# Nanobody design against a Bacteroidales SKP1 component POZ domain-containing protein

A glycine sits in one of the helices at this site, and with no side chain it leaves the backbone open to an approaching binder. The target is an SKP1 component POZ domain-containing protein from Bacteroidales, possibly a single domain of it, and the binder is a nanobody. All structures and binding effects here came from computation, not experiment.

Target sequence: MDNKRIIEMAVSDAMTEKPIEFEVGEKTFTVNPPTLGKMQVLSKYYLALEIDDKELGKHPQVESMRVCEAKTDIVCSLMAASTLDSREDLLNDDKIAELADFFKWNCKPSDFSLMLLALLTQVRYENFISSIRLAAILRQNKPK

Starting nanobody: EVQLVESGGGLVQAGGSLRLSCVASGITSGNLNMAWYRQPPGNERDWVATIFGGSTYYADSVKGRFTVSRDNAKNTLYLQMNSLEPEDTATYYCWDIFREIWGQGTLVTVSS

This is the structural model for those sequences.
């Protein structure tokens, strides 16, 4: 089953608590719904993406592609951290960097954009405190 | 295969209300990430509203008048349209964001 079908199943299930499973270069990865602690770690990556909240609502797939093209390394770091669950792993910058590099050189562009979109649905649904912070981040004005 | 079927369109006088439904068949109950678009006669399809994750988004022209919602247990997307204006006359389509499929549309006509 390709990543598009797997991600479609996970985000369309009755609960956002279903994990997202995907494949990159013959390896299988799982993104479990984040705990509050995981969201605190992830929030710096979401902030750095500079998601345009208005465009996300209007054209989610277009905004996801724009961000993936403009912020490739940050998206890869976000994907990497999202596949980790333990406090030890999430605070391990070297492990995150190694996984991010793996994703950068092995992930298909279409899967990359779809993965970011799926992560955004999961985060905005799952965590009240992080959703408030993420919404503020997504609405932040760009530097002039 | 997944199919989207819109319903609830019809003729309504300006100032009136309608509620559109879009039933997604061929899936197990799920968290719907979907949007409403509309195509006025002789024009291109325009974005109306989106429900994505836990958030809703609206085009400026409908903000405050239209409300998008979902019932994930029934695999149904709704569009509540209040204070309708003749400019709201269009065929309304639902669209599944991740599956990239369209419904066949339901016609809404708003008369003066």
């Amino acid at each position: 089953m390709d990543n598009k079908r797997i991600i479609e199943m996970a985000v369309s299930d009755a609960m956002t608590e279903k994990p997202i499973e995907f494949e990159v270069g013959e390896k299988t990865f799982t993104v479990n719904p984040p705990t509050l602690g995981k969201m605190q770690v992830l929030s710096k990556y979401y902030l750095a993406l500079e998601i345009d909240d208005k465009e996300l609502g209007k054209h989610p797939q277009v905004e996801s592609m724009r961000v993936c093209e403009a912020k490739t390394d940050i998206v890869c770091s976000l994907m990497a951290a999202s596949t980790l669950d333990s406090r030890e792993d999430l605070l391990n910058d070297d492990k995150i960097a190694e996984l991010a590099d793996f994703f950068k050189w092995n992930c298909k562009p279409s899967d990359f954009s779809l993965m970011l979109l799926a992560l955004l649905t999961q985060v905005r649904y799952e965590n009240f405190i992080s959703s408030i912070r993420l919404a503020a981040i997504l609405r932040q004005n760009k530097p002039k | 295969e997944v199919q989207l079927v819109e319903s609830g369109g019809g003729l309504v006088q300006a100032g009136g209300s309608l509620r559109l439904s879009c039933v997604a068949s061929g899936i197990t109950s799920g968290n719907l990430n979907m949007a409403w678009y509309r195509q006025p006669p002789g024009n291109e399809r325009d974005w109306v509203a989106t429900i994505f994750g836990g958030s809703t988004y609206y085009a400026d022209s409908v903000k405050g008048r239209f409300t998008v919602s979902r019932d994930n247990a029934k695999n149904t997307l709704y569009l509540q349209m209040n204070s309708l204006e003749p400019e709201d006359t269009a065929t309304y389509y639902c669209w599944d964001i991740f599956r990239e499929i369209w419904g066949q549309g339901t016609l809404v006509t708003v008369s003066s």

Numbering runs sequentially along each chain, not by an antibody scheme. In the starting model, the nanobody's Trp47, Thr50 and Tyr57 gathered around that glycine, target Gly57. Its Phe52 and Phe98 lay against a largely nonpolar patch around target Leu117 and Thr121, while Trp95, Ile97 and Glu100 met target Gln61.

## 1. Positions 30, 57 and 97

The first step changed glycine 30 to alanine, tyrosine 57 to alanine and isoleucine 97 to tyrosine. Predicted affinity fell sharply, no reliable pose emerged, and the starting design was kept. Gly30 in CDR1 had no steady contact, but Tyr57 in CDR2 had covered target Gly57, and Ile97 in CDR3 had rested on target Pro60 with its backbone hydrogen-bonded to Gln61. Losing one ring or crowding in another could have been responsible.

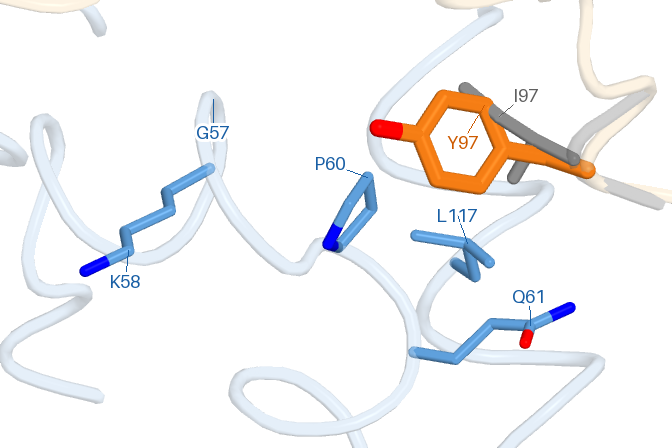
Isoleucine 97 to tyrosine, overlaid on the earlier pose near target Pro60 and Gln61, with the old side chain gray, the new one orange and target residues blue. Only one of the repeated predictions is pictured each time, with dashes for its possible hydrogen bonds; the description keeps to bonds found in a majority of the models.

## 2. Positions 27, 29 and 55

Isoleucine 27 to arginine, serine 29 to glycine and serine 55 to asparagine gave a better predicted binder, which became the best design so far. Neither CDR1 position held a steady contact before or after. In CDR2, Ser55 had grazed target Arg124, and the longer Asn55 lightly reached Val123 and Tyr125 too. The pose shifted: Tyr57 gained packing and a hydrogen bond with target Asp53, while Phe98 left target Leu114. That bond may have helped, but no single mutation could be credited.

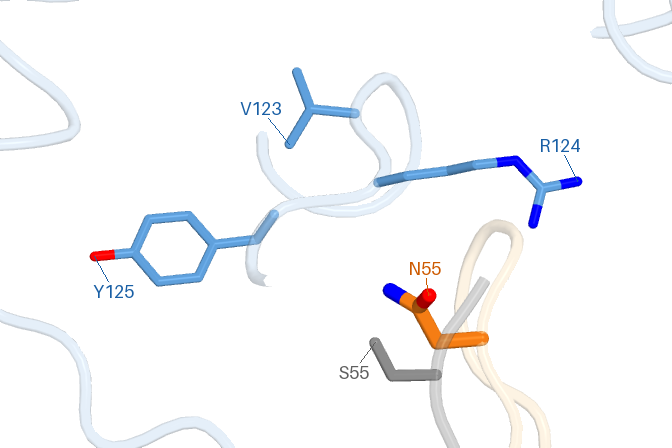
Serine 55 to asparagine beside target Val123, Arg124 and Tyr125.

## 3. Positions 57 and 97

Tyrosine 57 to alanine, paired with isoleucine 97 to arginine, was far inferior by the score and was dropped. No dependable pose was found. Alanine could not supply Tyr57's hydrogen bond to target Asp53, and arginine put a long, charged chain where isoleucine had made nonpolar contact with target Pro60.

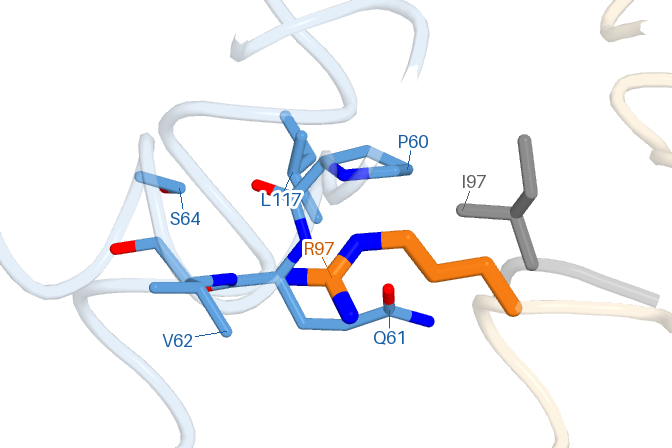
Isoleucine 97 to arginine, overlaid on the earlier pose near target Pro60, Gln61 and Val62.

## 4. Positions 30 and 100

The predicted effect of glycine 30 to serine with glutamate 100 to aspartate was strongly negative, and neither was kept. The complex could not be modelled with confidence. The old contacts did not explain this, since Gly30 had no steady partner and Glu100 in CDR3 by now only brushed target Gln61.

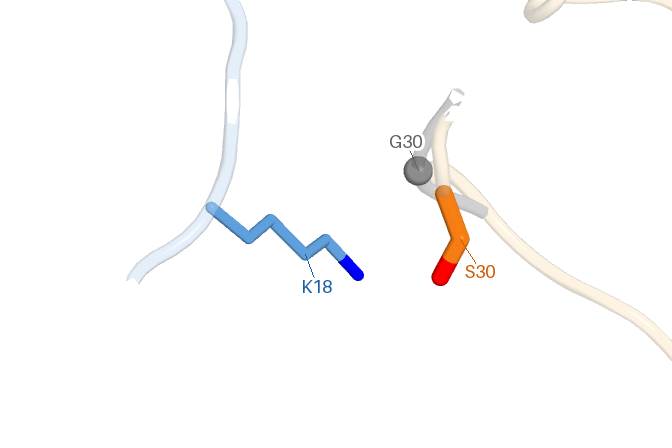
Glycine 30 to serine, overlaid on the earlier pose near target Lys18.

## 5. Positions 33 and 57

With asparagine 33 to arginine and tyrosine 57 to phenylalanine, predicted affinity fell steeply, and the variant, which had no trustworthy pose, was set aside. Phenylalanine kept the ring but lacked the hydroxyl suited to bonding with target Asp53. Asn33 in CDR1 had only skimmed target Thr121, where arginine may have been too large.

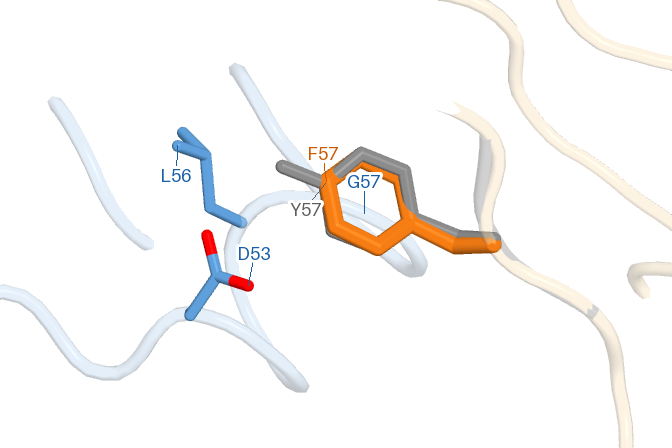
Tyrosine 57 to phenylalanine, overlaid on the earlier pose near target Asp53, Leu56 and Gly57.

## 6. Positions 53, 98 and 100

Glycine 53 to glutamine, phenylalanine 98 to isoleucine and glutamate 100 to isoleucine together made a much poorer predicted binder. It had no clear pose and was rejected. Gly53 in CDR2 and Glu100 had made only glancing contacts, whereas Phe98 had spread across target Leu117, Ala118 and Thr121. A smaller, branched side chain may have covered that patch less well.

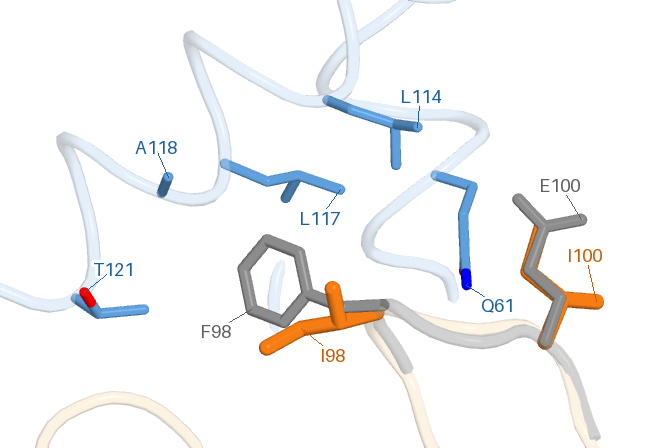
Phenylalanine 98 and glutamate 100 to isoleucine, overlaid on the earlier pose near target Gln61, Leu117 and Thr121.

## 7. Positions 52 and 57

Phenylalanine 52 to isoleucine plus tyrosine 57 to histidine was predicted to be very harmful and went no further. The binding position became uncertain. Phe52 in CDR2 had touched target Leu56, Leu117, Leu120 and Thr121. Isoleucine kept the nonpolar character but changed the shape, while histidine may have been too short to reach target Asp53.

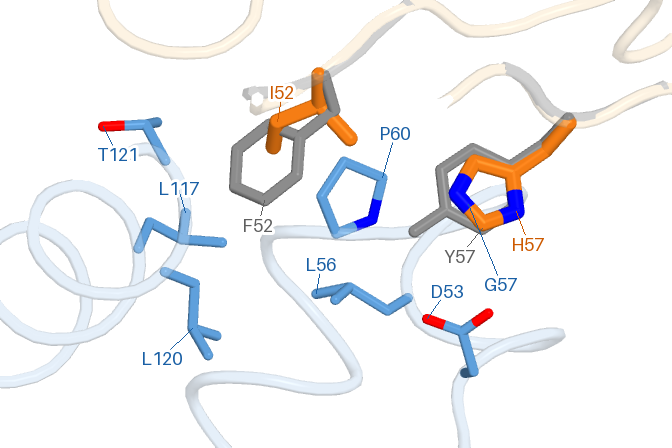
Phenylalanine 52 to isoleucine and tyrosine 57 to histidine, overlaid on the earlier pose near target Asp53, Leu56 and Leu117.

## 8. Positions 31 and 57

This step combined asparagine 31 to isoleucine with tyrosine 57 to arginine. The variant was far inferior by the score, lacked a credible pose and was discarded. An isoleucine side chain could not replace the hydrogen bond from Asn31 in CDR1 to target Glu17. Arginine might in principle pair with target Asp53, but it offered no broad aromatic ring to cover Gly57.

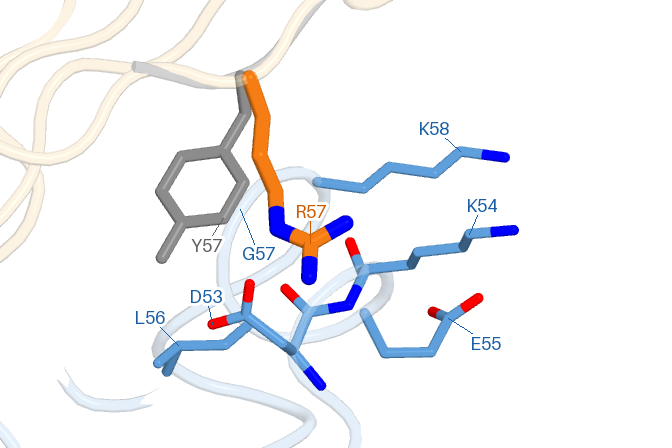
Tyrosine 57 to arginine, overlaid on the earlier pose near target Asp53, Gly57 and Lys58.

## 9. Positions 53 and 54

After glycine 53 to arginine and glycine 54 to leucine, predicted affinity fell a long way, so both glycines stayed. No convincing pose remained. Gly53 had lain lightly against target Thr121, and the backbone of Gly54 had hydrogen-bonded to target Arg124. Bulky side chains may have crowded this CDR2 turn or restricted its shape.

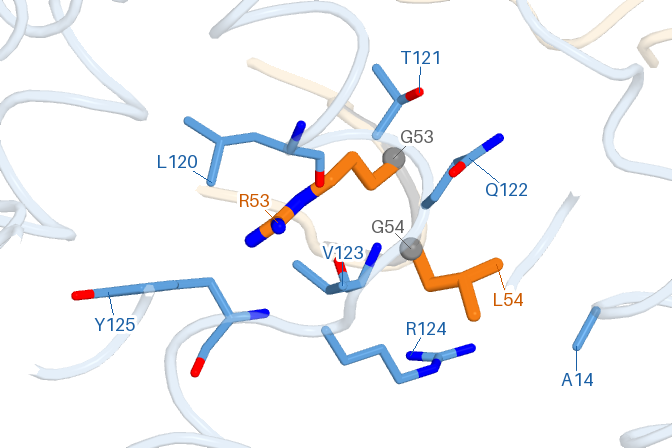
Glycine 53 to arginine and glycine 54 to leucine, overlaid on the earlier pose near target Thr121 and Arg124.

## 10. Positions 57 and 100

Tyrosine 57 to isoleucine with glutamate 100 to aspartate had a strongly negative predicted effect and was not adopted. Here a pose was available. Ile57 still rested on target Gly57 but lost both the packing and the hydrogen bond with Asp53, the likeliest cause. Asp100 brushed target Gln61 as glutamate had. A new salt bridge from nanobody Asp60 to target Lys54 evidently did not compensate.

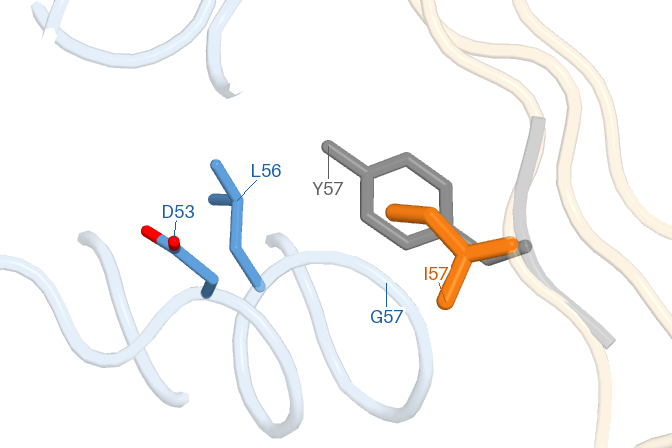
Tyrosine 57 to isoleucine beside target Asp53, Leu56 and Gly57.

## 11. Positions 29 and 98

Glycine 29 to asparagine and phenylalanine 98 to tryptophan produced a far poorer predicted binder, with no settled pose, and were left behind. Gly29 had no steady contact to lose. Tryptophan preserved aromatic character but may have been too large for Phe98's place against target Leu117, Ala118 and Thr121.

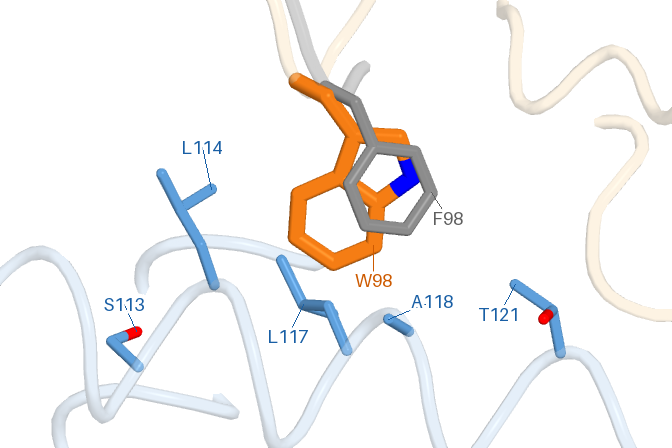
Phenylalanine 98 to tryptophan, overlaid on the earlier pose near target Leu117, Ala118 and Thr121.

## 12. Positions 50 and 57

Changing threonine 50 to tyrosine and tyrosine 57 to histidine was predicted to be severely harmful. The variant could not be placed reliably and was dropped. Thr50 in CDR2 had sat against target Gly57 and hydrogen-bonded to its backbone, a close approach that a tyrosine ring would probably obstruct. Histidine again put the bond to target Asp53 at risk.

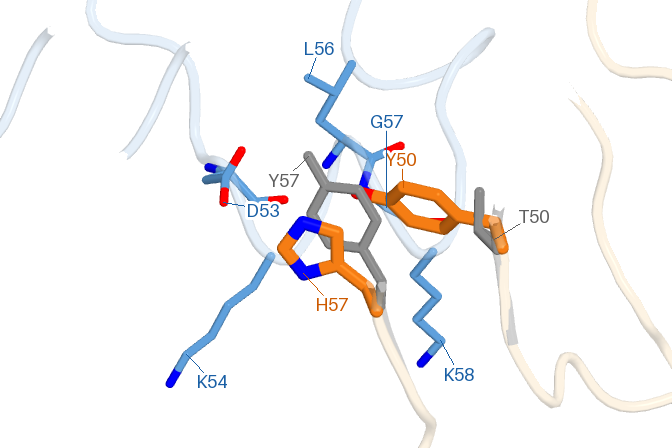
Threonine 50 to tyrosine and tyrosine 57 to histidine, overlaid on the earlier pose near target Asp53 and Gly57.

## 13. Positions 29 and 98

With glycine 29 to lysine and phenylalanine 98 to aspartate, the design was greatly inferior by the score and was rejected. Its pose was unresolved. Position 29 had again offered no steady contact, but aspartate replaced the ring on target Leu117 and Ala118 with a small charged group, which is usually costly to bury against nonpolar residues.

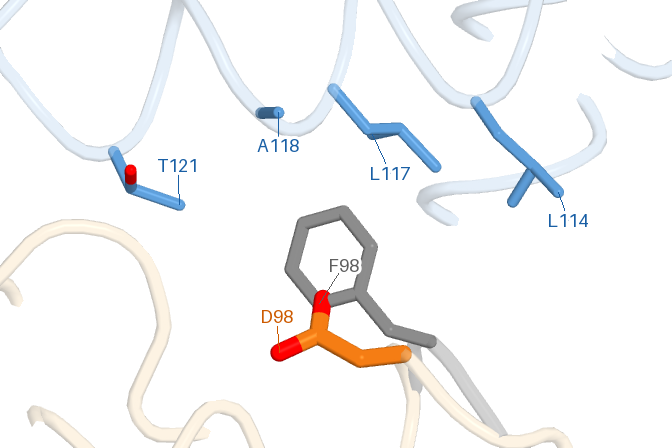
Phenylalanine 98 to aspartate, overlaid on the earlier pose near target Leu114, Leu117 and Ala118.

## 14. Positions 29, 33 and 100

Glycine 29 to proline, asparagine 33 to tyrosine and glutamate 100 to valine came next. Predicted affinity fell heavily, no firm pose was obtained, and the step 2 design remained the best design so far. The light contacts of Asn33 with target Thr121 and Glu100 with target Gln61 explained little. Proline's rigidity or tyrosine's bulk may have distorted CDR1.

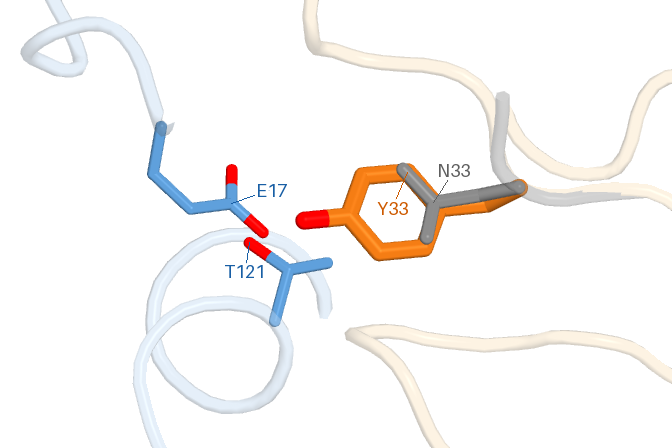
Asparagine 33 to tyrosine, overlaid on the earlier pose near target Glu17 and Thr121.

## 15. Positions 31 and 57

Asparagine 31 to threonine with tyrosine 57 to tryptophan had a positive predicted effect, and both were carried forward. Trp57 hydrogen-bonded to target Asp53, including its backbone, and lay against Leu56, Gly57 and Tyr125. Like tyrosine, tryptophan combines a ring with a hydrogen-bond donor, but it has a broader face.

The pose shifted. Position 31 gave up target Glu17, and Thr31 and Gly30 both formed backbone-to-backbone hydrogen bonds with target Ser12. Asn55 bonded to the backbone of target Val123 and Tyr125, while Phe52 left target Leu56. The gain could have come from either mutation or both.

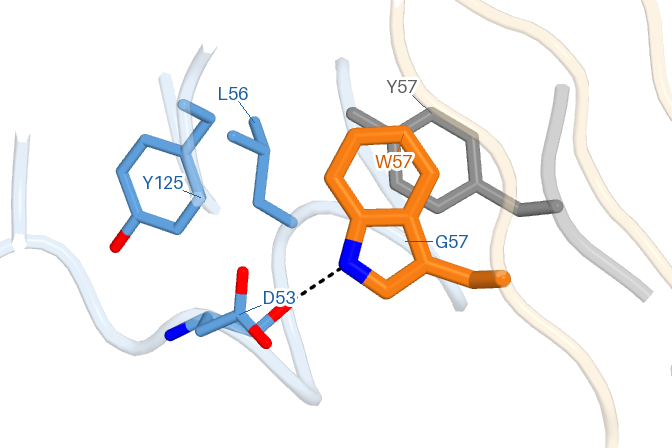
Tyrosine 57 to tryptophan beside target Asp53, Leu56, Gly57 and Tyr125.

## 16. Positions 29, 55 and 57

Glycine 29 to serine, asparagine 55 to serine and tryptophan 57 to tyrosine yielded a poorer predicted binder, so the step 15 design stood. Position 29 lost a faint contact with target Ser12. Ser55 only grazed target Glu126, without asparagine's backbone bonds to Val123 and Tyr125. Tyr57 lay on target Asp53 and Gly57 but formed no hydrogen bond. Phe52 regained target Leu56, though the lost polar contacts probably mattered more.

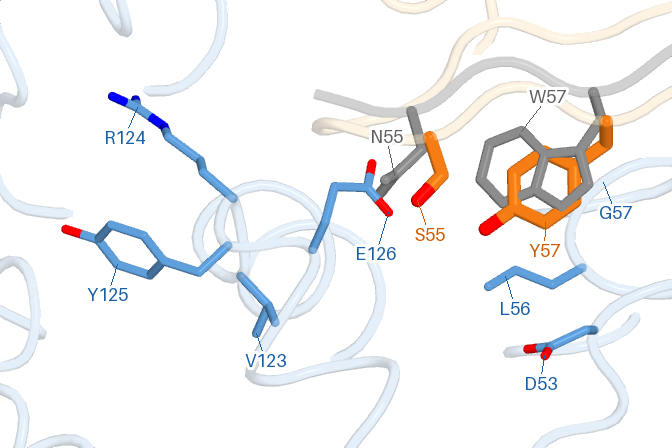
Tryptophan 57 to tyrosine and asparagine 55 to serine beside target Asp53, Gly57, Val123 and Tyr125.

## 17. Positions 52 and 100

With phenylalanine 52 to leucine and glutamate 100 to aspartate, predicted affinity rose, and both mutations were kept. Leu52 retained the packing on target Thr121 but not on Leu117 or Leu120. Asp100 still only skimmed target Gln61, and Trp95 gained contact with target Pro60. The contacts did not clearly explain the gain, though a smaller residue at 52 may have let its neighbours settle. Aspartate 100 was tolerated here, which cast suspicion on its partner mutations in steps 4 and 10.

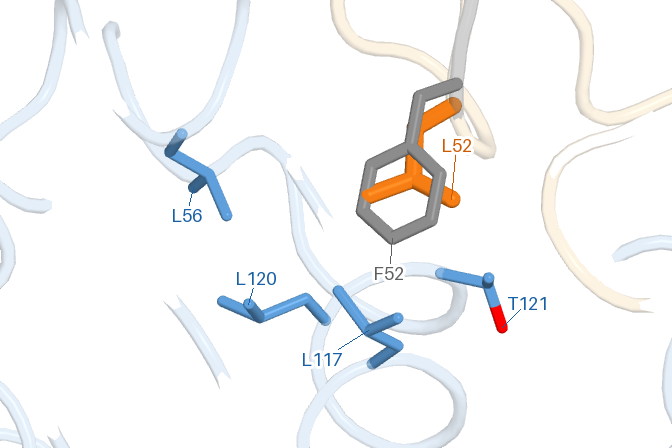
Phenylalanine 52 to leucine beside target Leu56, Leu117, Leu120 and Thr121.

## The resulting design

The step 17 design was the best overall, a far better predicted binder than the start, with a confidently modelled interface. It carried Arg27, Gly29, Thr31, Leu52, Asn55, Trp57 and Asp100.

Final sequence: EVQLVESGGGLVQAGGSLRLSCVASGRTGGTLNMAWYRQPPGNERDWVATILGGNTWYADSVKGRFTVSRDNAKNTLYLQMNSLEPEDTATYYCWDIFRDIWGQGTLVTVSS

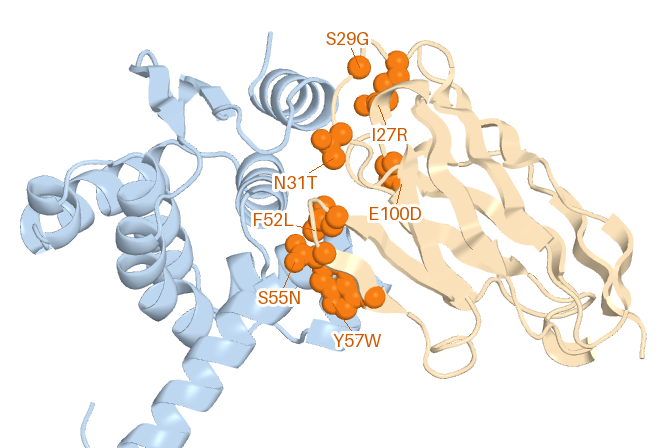
The whole final complex, with the target pale blue, the nanobody pale orange and side chains that differ from the start as orange spheres.

## What the target wants from a binder

The predictions favored hydrogen bonds to the target's backbone, supported by close packing. At nanobody position 57 they favored a broad ring with a donor, best of all tryptophan, covering target Leu56 and Gly57 and bonding to Asp53. Trp47 and the small, polar Thr50 bonded to the backbone of target Gly57, and Tyr37 to that of Lys58. Asparagine suited position 55, where it reached the backbone of target Leu120, Val123 and Tyr125. Gly30 and Thr31 held CDR1 to the backbone of target Ser12, with Thr31 also reaching Ala14.

The nonpolar contacts favored phenylalanine at 98, against target Val11, Leu117, Ala118 and Thr121, and leucine at 52, against Thr121. Trp95 and Ile97 covered target Pro60 and Gln61.

Every step changed several residues, so these preferences and the cautions are inferences. The predictions argued against losing the large ring or the donor at 57, adding bulk at 33, 50, 53, 54 or 97, and replacing Gly30 or Phe98, especially with a charge at 98.